# Designing an antibody Fv against a Macrococcus SWIM-type domain-containing protein

Target sequence: MNWRSYFKPIILERGKMYCEDDLVEVTYIDKTSINTIVYGTEDYEVEIENIDTDDMTMICDCPYALNDNYCKHIAASMMVFEELEGTVQKTNKKKQNKN

Starting Fv: VH: QVQLQESGPGLVKPSETLSLTCTVSGGPVNTKGINWGWIRQPPGKGLEWIGSIFYRGRTDYNPSLKSRVTISVDTSKNQFSLKMNSMTAADTAVYYCARDSRLITLGGFYIDAGHIDYWGQGTLVTVSS VL: QSALTQPPSVSGAPGQRVAISCTGSSANIGDNVFVHWYQQLPRTAPKLLIYGDNNRASGVPDRFSGSQSGTSASLVITGLQPEDEADYFCQSVEKGRYHIVFGTGTKVTVL

Predicted complex (target, then binder):
């Protein structure tokens, strides 16, 4: 699933900046879910569940998200999740190839 | 190479407070994306997570211990600490300080997969009347 | 108790294969939760063995492997060696929050 299609391009760019500035703290992560605290003017809580399914939910308590928008905090949290998924896959492939 | 060393009393009286310190060498305790934790093991038994502190200061504690546990960081001494109130004989254990592992991903993001990649050698704490 | 369930002991002769199960609930070892493994040699601290289900920590021989399916995970040791005699613990994080949960531990005996 292309999760980026939920977001306006400027929101994706702002989300990327939060990640580069180390403003996303992971509070929980598994293979299909991530919870974070995103630090900005205020601290915002993000919960994303059932990633890559039809049941995916993306929740943030910031004012922009409360008005039914896909915010930069959610985008940043998805970018963090995507990096973990890619890193785990690369590590497994690298170790298998040494056999 | 990161090294962790527990220090503190080996004997605590019932109802008193345990204070342990973990000295970190080989890197700053306040390094971005690095979390620190405490785990205990009663003699001959399994491992029990006590709690963790994240580099921005947020703490998470084992719900069964939360009411009597505090974890803190002292950056000037490169240490983090455990305080546990109201000790009983059931709290007799080897106490380990630990580093929660992290992955540095493409683009400089820090991701915590929830595993422990470095352990201290452990210190036995006996609670005896 | 929220502990993950492991057999208390398993044994094998040198060169044999042993497997250690780790069983939890959907909150602890659900289909999507990562499982990690630690080795604890006698009178020493545990050390990381396997993380993220099947990634070996630095210096861990390839005879150690992990897998996960459903609410169960497994550590497999092939070509069992005398130095593999130790306690082995699985570990996960409770779904939805950062609460570390360990398994009950398995003693591996090399015959």
């Amino acid at each position: 699933m292309n999760w980026r299609s939920y977001f306006k391009p400027i929101i994706l760019e702002r989300g990327k900046m939060y990640c580069e500035d180390d403003l996303v703290e992971v509070t929980y992560i598994d293979k299909t879910s991530i919870n974070t605290i995103v630090y900005g003017t205020e601290d915002y809580e993000v919960e994303i569940e059932n990633i890559d399914t039809d049941d995916m939910t993306m929740i943030c308590d910031c004012p922009y998200a409360l008005n039914d928008n896909y915010c930069k905090h959610i985008a940043a949290s998805m970018m963090v999740f995507e990096e973990l998924e890619g890193t785990v896959q690369k590590t497994n492939k690298k170790k298998q190839n040494k056999n | 190479q990161v090294q962790l060393q527990e220090s503190g009393p080996g004997l605590v009286k019932p109802s008193e407070t345990l204070s342990l310190t973990c000295t970190v060498s080989g890197g700053p305790v306040n390094t971005k994306g690095i979390n620190w934790g405490w785990i205990r093991q009663p003699p001959g038994k399994g491992l029990e997570w006590i709690g963790s502190i994240f580099y921005r200061g947020r703490t998470d504690y084992n719900p069964s211990l939360k009411s009597r546990v505090t974890i803190s960081v002292d950056t000037s001494k490169n240490q983090f600490s455990l305080k546990m109130n109201s000790m009983t004989a059931a709290d007799t254990a080897v106490y380990y300080c630990a580093r929660d592992s992290r992955l540095i991903t493409l683009g400089g993001f820090y991701i915590d997969a929830g595993h422990i990649d470095y352990w201290g050698q452990g210190t036995l704490v006996t609670v005896s009347s | 108790q929220s502990a993950l369930t492991q057999p208390p002991s398993v044994s094998g002769a040198p060169g044999q294969r042993v497997a250690i199960s780790c069983t939890g609930s959907s909150a602890n070892i659900g289909d999507n939760v990562f499982v990690h493994w630690y080795q604890q040699l006698p009178r020493t601290a545990p050390k990381l063995l396997i993380y993220g289900d099947n990634n070996r920590a630095s210096g861990v021989p390839d005879r150690f492997s992990g897998s996960q399916s459903g609410t169960s995970a497994s550590l497999v040791i092939t070509g069992l060696q005398p130095e593999d005699e130790a306690d082995y613990f699985c570990q996960s994080v409770e779904k939805g929050r950062y609460h570390i949960v360990f398994g009950t531990g398995t003693k591996v005996t090399v015959l």

The site on this Macrococcus protein spans helical residues C19, E20 and part of M79–V88, strand residues within E25–Y39, and loop residues including D22 and K31. Binder residues are labelled VH or VL and numbered sequentially along each chain.

All structures and outcomes here are computed, and none is measured. Each mutant is built on and compared with the incumbent, the best design so far. The first incumbent is the starting Fv, which cannot be placed confidently on the target.

## Mutant 1

Q: What does VL N55F do in CDR-L2?

A: Predicted affinity is about the same. The ring rests against target V88 and T91, whereas the asparagine has no reliable placement. This nonpolar contact brings no clear advantage, and the start stays.

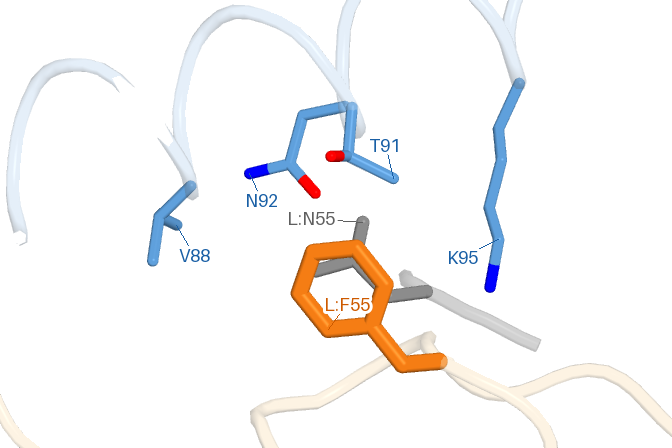
VL N55F near target V88 and T91, with the old side chain gray, the new one orange and target residues blue. Throughout, dashed lines are the polar contacts of just the one model drawn; the description keeps to bonds found in a majority of the models.

## Mutant 2

Q: How do VH T105Q (CDR-H3) and VL K95R (CDR-L3) fare together?

A: They finish about level in the prediction. VH Q105 only grazes target T87, and VL R95 brushes target Y28 and D30. Such glancing contacts probably add little, and neither change is kept.

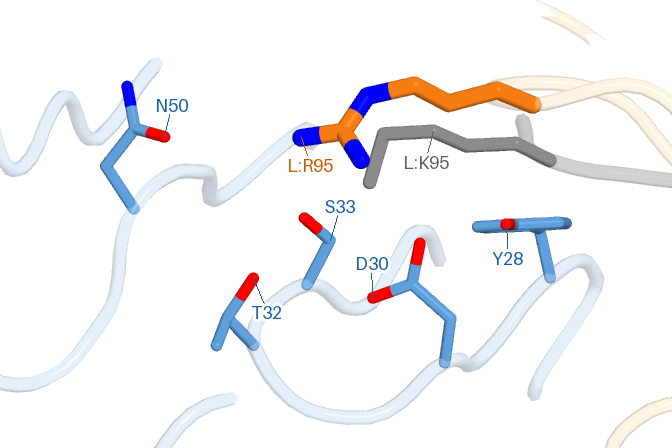
VL K95R with target Y28, D30 and S33.

## Mutant 3

Q: What follows from VH F109K in CDR-H3?

A: The mutant is a poorer predicted binder and is dropped. A flexible, charged chain replaces an aromatic ring, but neither design docks convincingly, so contacts cannot explain the loss.

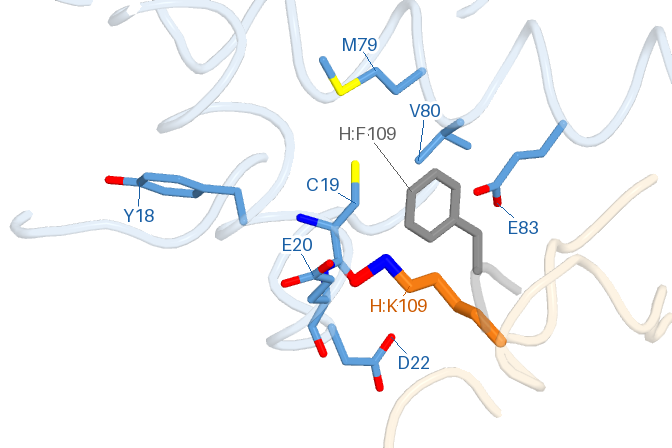
VH F109K with target C19, V80 and E83.

## Mutant 4

Q: What is the effect of VL N32G in CDR-L1?

A: It is expected to enhance affinity greatly. The Fv now settles on the target, with a backbone-to-backbone hydrogen bond between VL G32 and target K31. Having no side chain, glycine may let the loop approach closely or bend in a way asparagine resists. This mutant becomes the incumbent.

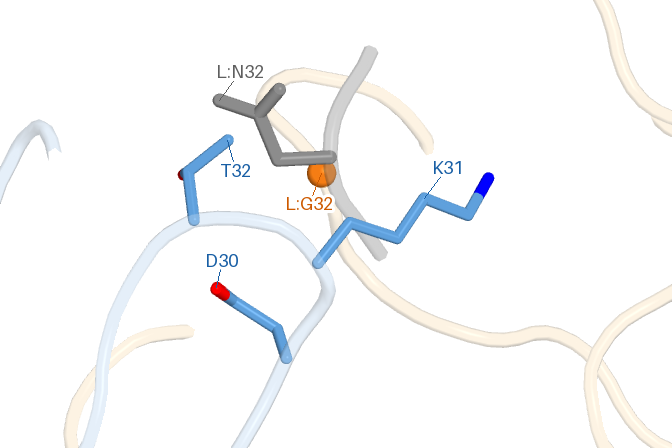
VL N32G with target D30, K31 and T32.

## Mutant 5

Q: How does VL G96S fare in CDR-L3?

A: It is strongly disfavored by the calculation and discarded. The backbone of VL G96 hydrogen-bonds to target N35, while serine leaves no dependable pose. Even a small side chain may crowd this strand or distort the loop.

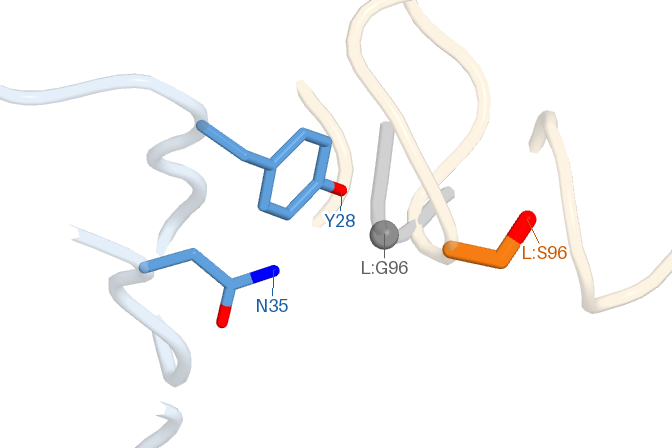
VL G96S with target Y28 and N35.

## Mutant 6

Q: What happens with VL G32L in CDR-L1?

A: Predicted affinity is far lower. The well-defined pose disappears, along with the backbone bond to target K31. Leucine, like asparagine, seems to obstruct the close approach, so glycine stays.

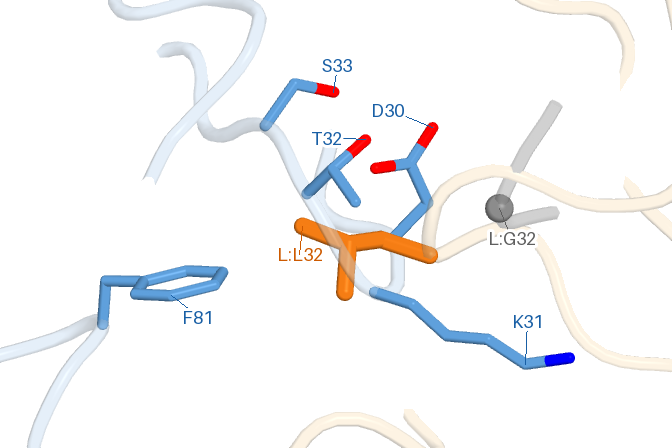
VL G32L laid onto the earlier design's pose, with target D30, K31 and T32.

## Mutant 7

Q: What do VH R58Y (CDR-H2) and VL D53S (CDR-L2) do together?

A: The pair comes out behind in the prediction and is not kept. VH Y58 still lies against target T27 and adds I37, but forfeits arginine's salt bridge to E25. VL S53 makes no lasting contact, whereas aspartate pairs with target K31.

The pose shifts: VL G32 loses its bond to target K31, and VL F34 leaves target D30 and K31. VH R56 gains a backbone hydrogen bond to target E25, and VH F109 meets target K31 and E85. The lost charge pairs plausibly outweigh these gains, though neither change is isolated.

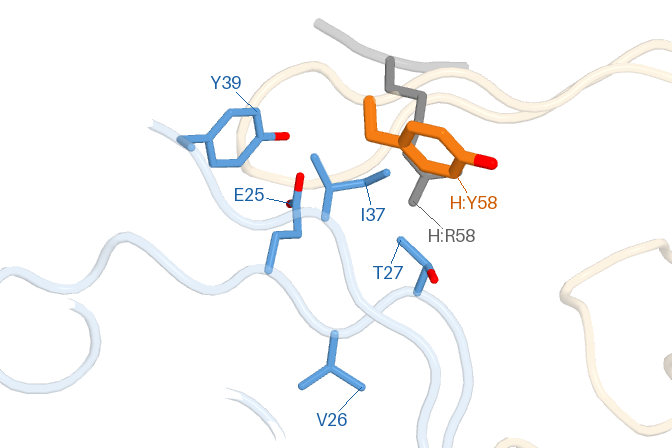
VH R58Y with target E25, T27 and I37.

## Mutant 8

Q: How does VH T105V (CDR-H3) combine with VL G96Q (CDR-L3)?

A: The result is a much poorer predicted binder, with no reliable pose, and is dropped. In the incumbent, VH T105 skims target T87 and the VL G96 backbone bonds to target N35. Mutant 5 makes losing glycine the likelier cause, but valine's share is unknown.

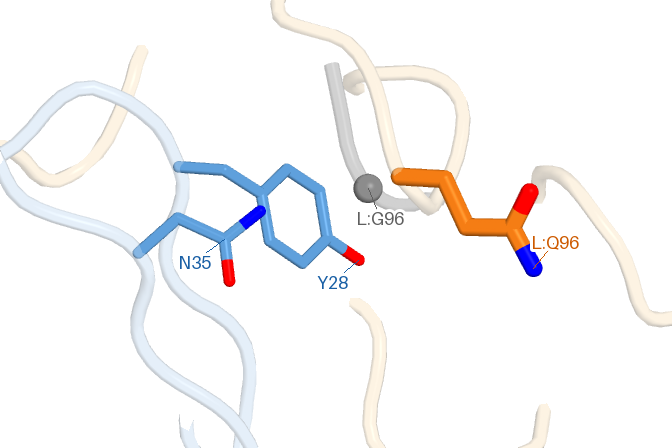
VL G96Q with target Y28 and N35.

## Mutant 9

Q: What does VL D53E do in CDR-L2?

A: It is expected to reduce affinity sharply. Aspartate forms a salt bridge with target K31, yet with glutamate the placement becomes uncertain. The charge is identical, so the extra length probably spoils the fit. Aspartate stays.

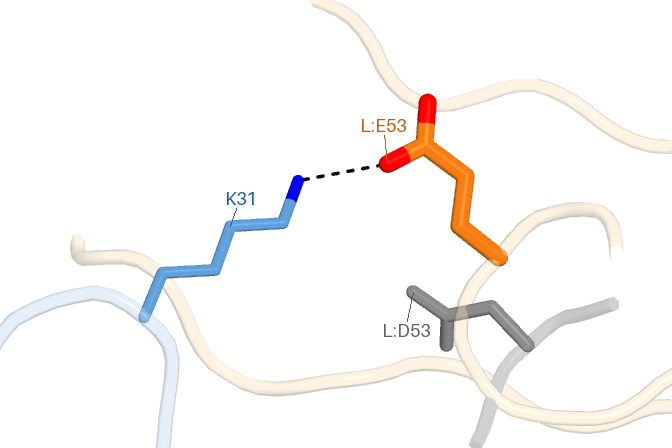
VL D53E with target K31.

## Mutant 10

Q: What comes of VL V33R in CDR-L1?

A: It falls far behind in the prediction and is discarded. Valine lightly touches target Y28, D30 and K31, while arginine yields no convincing pose. Although it could in principle pair with target D30, there may be too little room.

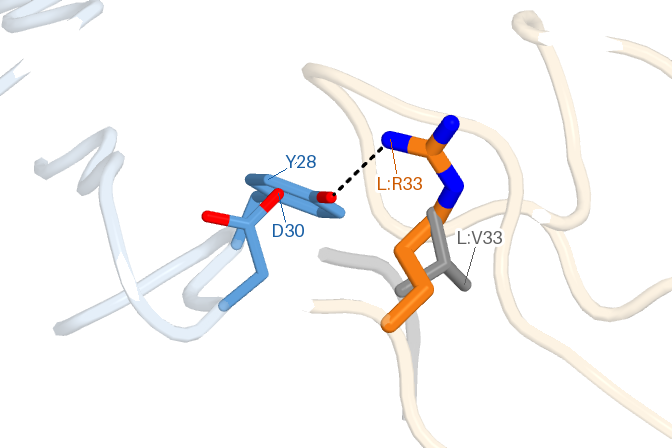
VL V33R with target Y28 and D30.

## Mutant 11

Q: What is the effect of VL V93F in CDR-L3?

A: Predicted affinity is higher. Both residues sit against target Y28, but phenylalanine offers a broader, aromatic surface that probably suits the tyrosine better. VH I111 also gains contact with target E83. This mutant is the new incumbent.

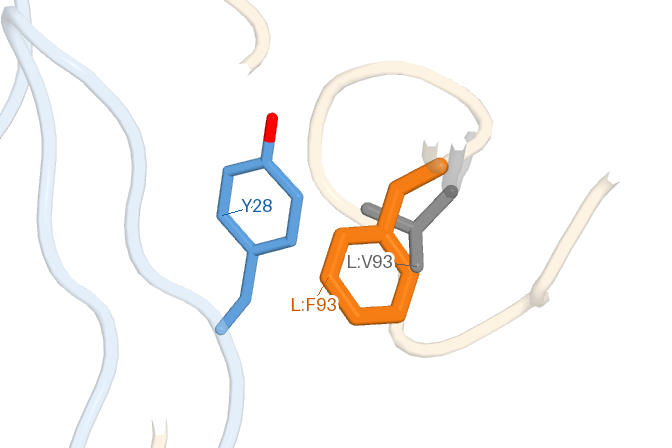
VL V93F with target Y28.

## Mutant 12

Q: How does VL K95R fare alone in CDR-L3?

A: The calculation strongly disfavors it, so lysine stays. VL K95 lies along target D30 and forms a salt bridge with it, whereas arginine leaves the pose unresolved. Its wider head may fit poorly despite the matching charge. In mutant 2, the incumbent had no settled interface to disrupt.

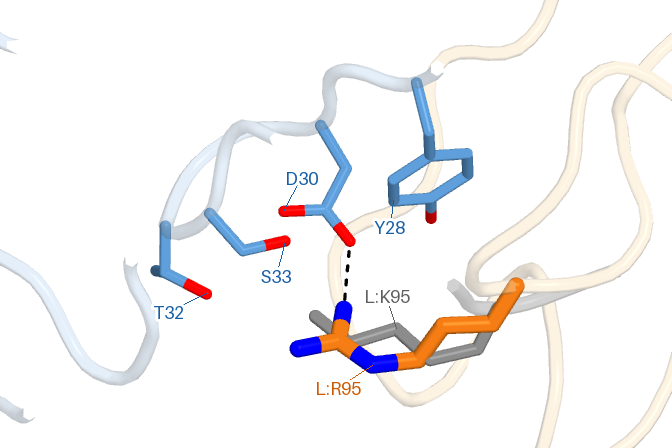
VL K95R with target Y28, D30 and S33.

## Mutant 13

Q: What does VL R97M do in CDR-L3?

A: Predicted affinity hardly moves, and the incumbent stands. Arginine and methionine each only graze target Y28, which suggests this position is peripheral and its charge dispensable.

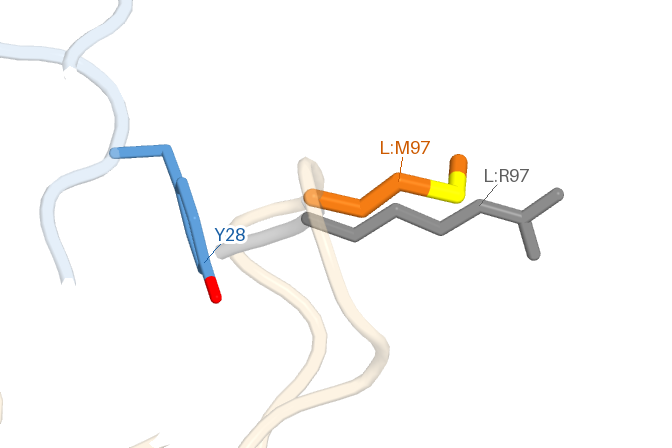
VL R97M with target Y28.

## Mutant 14

Q: What happens when VH G33N (CDR-H1) accompanies VL K95R (CDR-L3)?

A: Predicted affinity is much lower, and both changes are dropped. VH G33 has no persistent target contact to lose, but the VL K95 salt bridge to target D30 goes as the pose becomes unreliable. VL K95R does this alone, so little can be inferred about the asparagine.

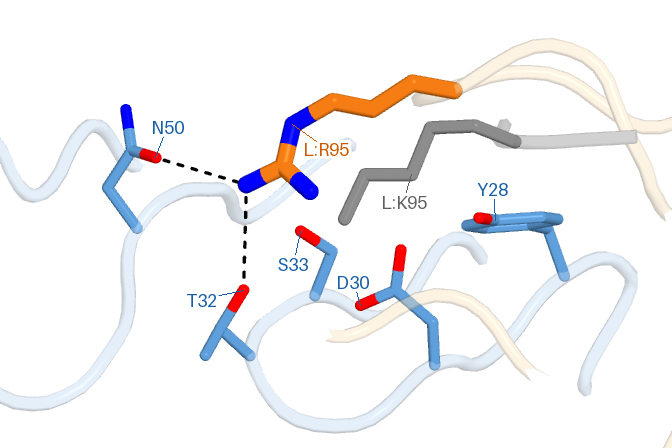
VL K95R with target D30, T32 and S33.

## Mutant 15

Q: How do VH K32S (CDR-H1) and VH A113L (CDR-H3) fare together?

A: The mutant is a far better predicted binder and becomes the incumbent. VH S32 hydrogen-bonds to target D22, which lysine merely rests against. VH L113 reaches target V88, where alanine makes no regular contact, and the VH G107 backbone gains a hydrogen bond to target E83. A short donor suits a carboxylate and leucine suits a nonpolar helix face, but the credit cannot be divided.

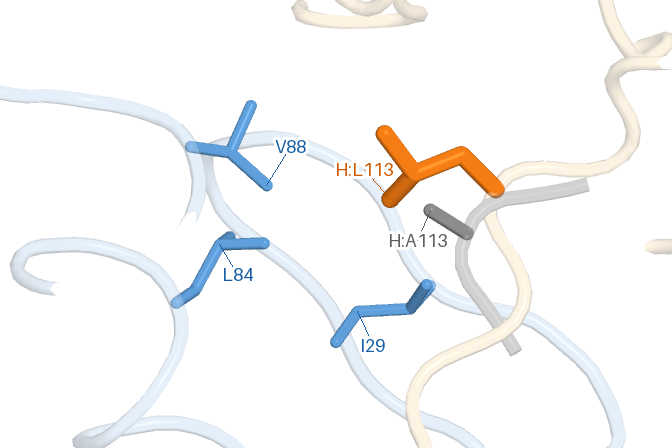
VH A113L with target I29, L84 and V88.

## Mutant 16

Q: What follows from VL D53L with VL N55E, both in CDR-L2?

A: Together they are expected to reduce affinity greatly, and neither is kept. The pose is no longer trustworthy, and with it go the VL D53 salt bridge to target K31 and the VL N55 hydrogen bond to the target V88 backbone. Leucine cannot pair with a charge, and glutamate lacks asparagine's donor group. Either could contribute.

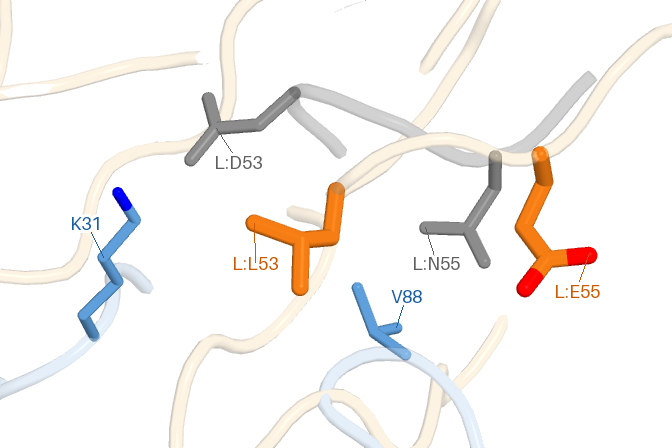
VL D53L and N55E laid onto the earlier design's pose, with target K31 and V88.

## Mutant 17

Q: What does VL V33Y do in CDR-L1?

A: It comes out far behind in the prediction, so valine stays. The light contacts with target Y28, D30 and K31 give way to an uncertain pose. Tyrosine and arginine differ chemically but are both large, pointing to limited space.

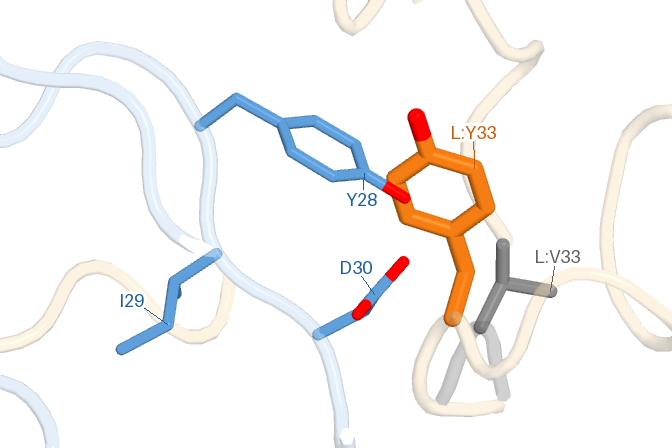
VL V33Y laid onto the earlier design's pose, with target Y28, I29 and D30.

## Mutant 18

Q: What is the effect of VH I111L in CDR-H3?

A: Predicted affinity is essentially unchanged. Leucine keeps target L84 but trades I29 and E83 for T87, while VH F54 gains contact with target E25. This patch seems to accept either isomer, and the incumbent stands.

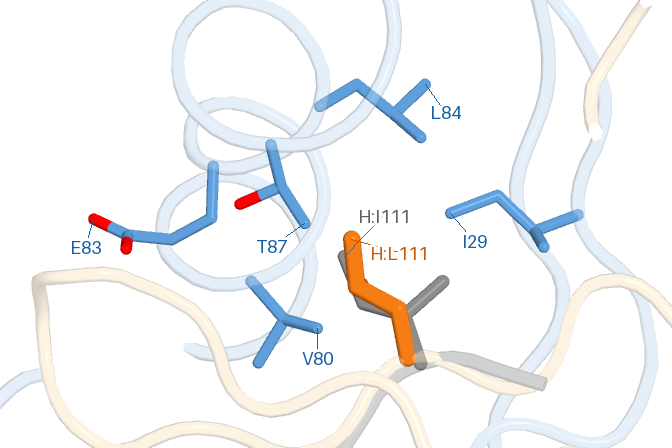
VH I111L with target I29, E83, L84 and T87.

## What the predictions favor

The best design is mutant 15, carrying VH K32S and A113L with VL N32G and V93F. Its modelled interface is confident, and its predicted affinity is far higher than the start's.

Final Fv: VH: QVQLQESGPGLVKPSETLSLTCTVSGGPVNTSGINWGWIRQPPGKGLEWIGSIFYRGRTDYNPSLKSRVTISVDTSKNQFSLKMNSMTAADTAVYYCARDSRLITLGGFYIDLGHIDYWGQGTLVTVSS VL: QSALTQPPSVSGAPGQRVAISCTGSSANIGDGVFVHWYQQLPRTAPKLLIYGDNNRASGVPDRFSGSQSGTSASLVITGLQPEDEADYFCQSFEKGRYHIVFGTGTKVTVL

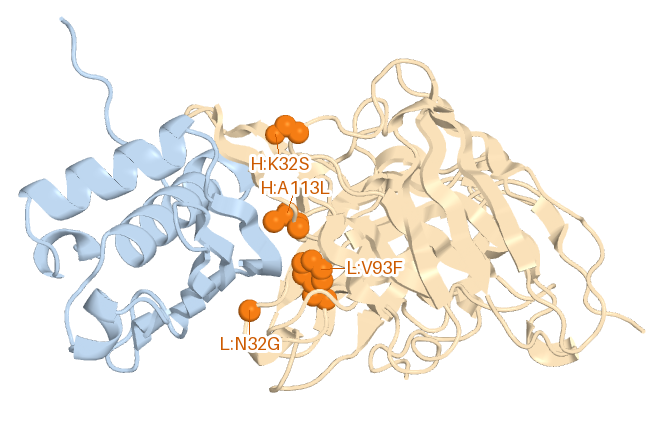
The final complex, with the target pale blue, the binder pale orange and side chains that differ from the start as orange spheres.

Along target Y28–N35, the predictions favor a close, precise fit. Glycines at VL 32 and 96 make backbone hydrogen bonds to target K31 and to Y28 and N35, respectively. VL D53 pairs with target K31, which framework VL Q68 also bonds. VL K95 pairs with target D30 and bonds to S33, while an aromatic residue at VL 93 covers target Y28.

On the target helices, the modelled interface is largely nonpolar. VH F109 meets target C19, V80 and E83; VH I111 meets I29, E83 and L84; and VH L103 and L113 meet T87 and V88, respectively. VL F34 spans target D30, K31, L84 and V88. Hydrogen bonds complete the site: VH T105 and G107 to target E83, VH S32 and R56 to target D22, and VL N55 to the target V88 backbone.

The calculation tolerates methionine at VL 97 and leucine at VH 111. It disfavors side chains at VL 32 or 96, bulk at VL 33, lysine at VH 109, and even charge-preserving replacements of VL D53 or K95.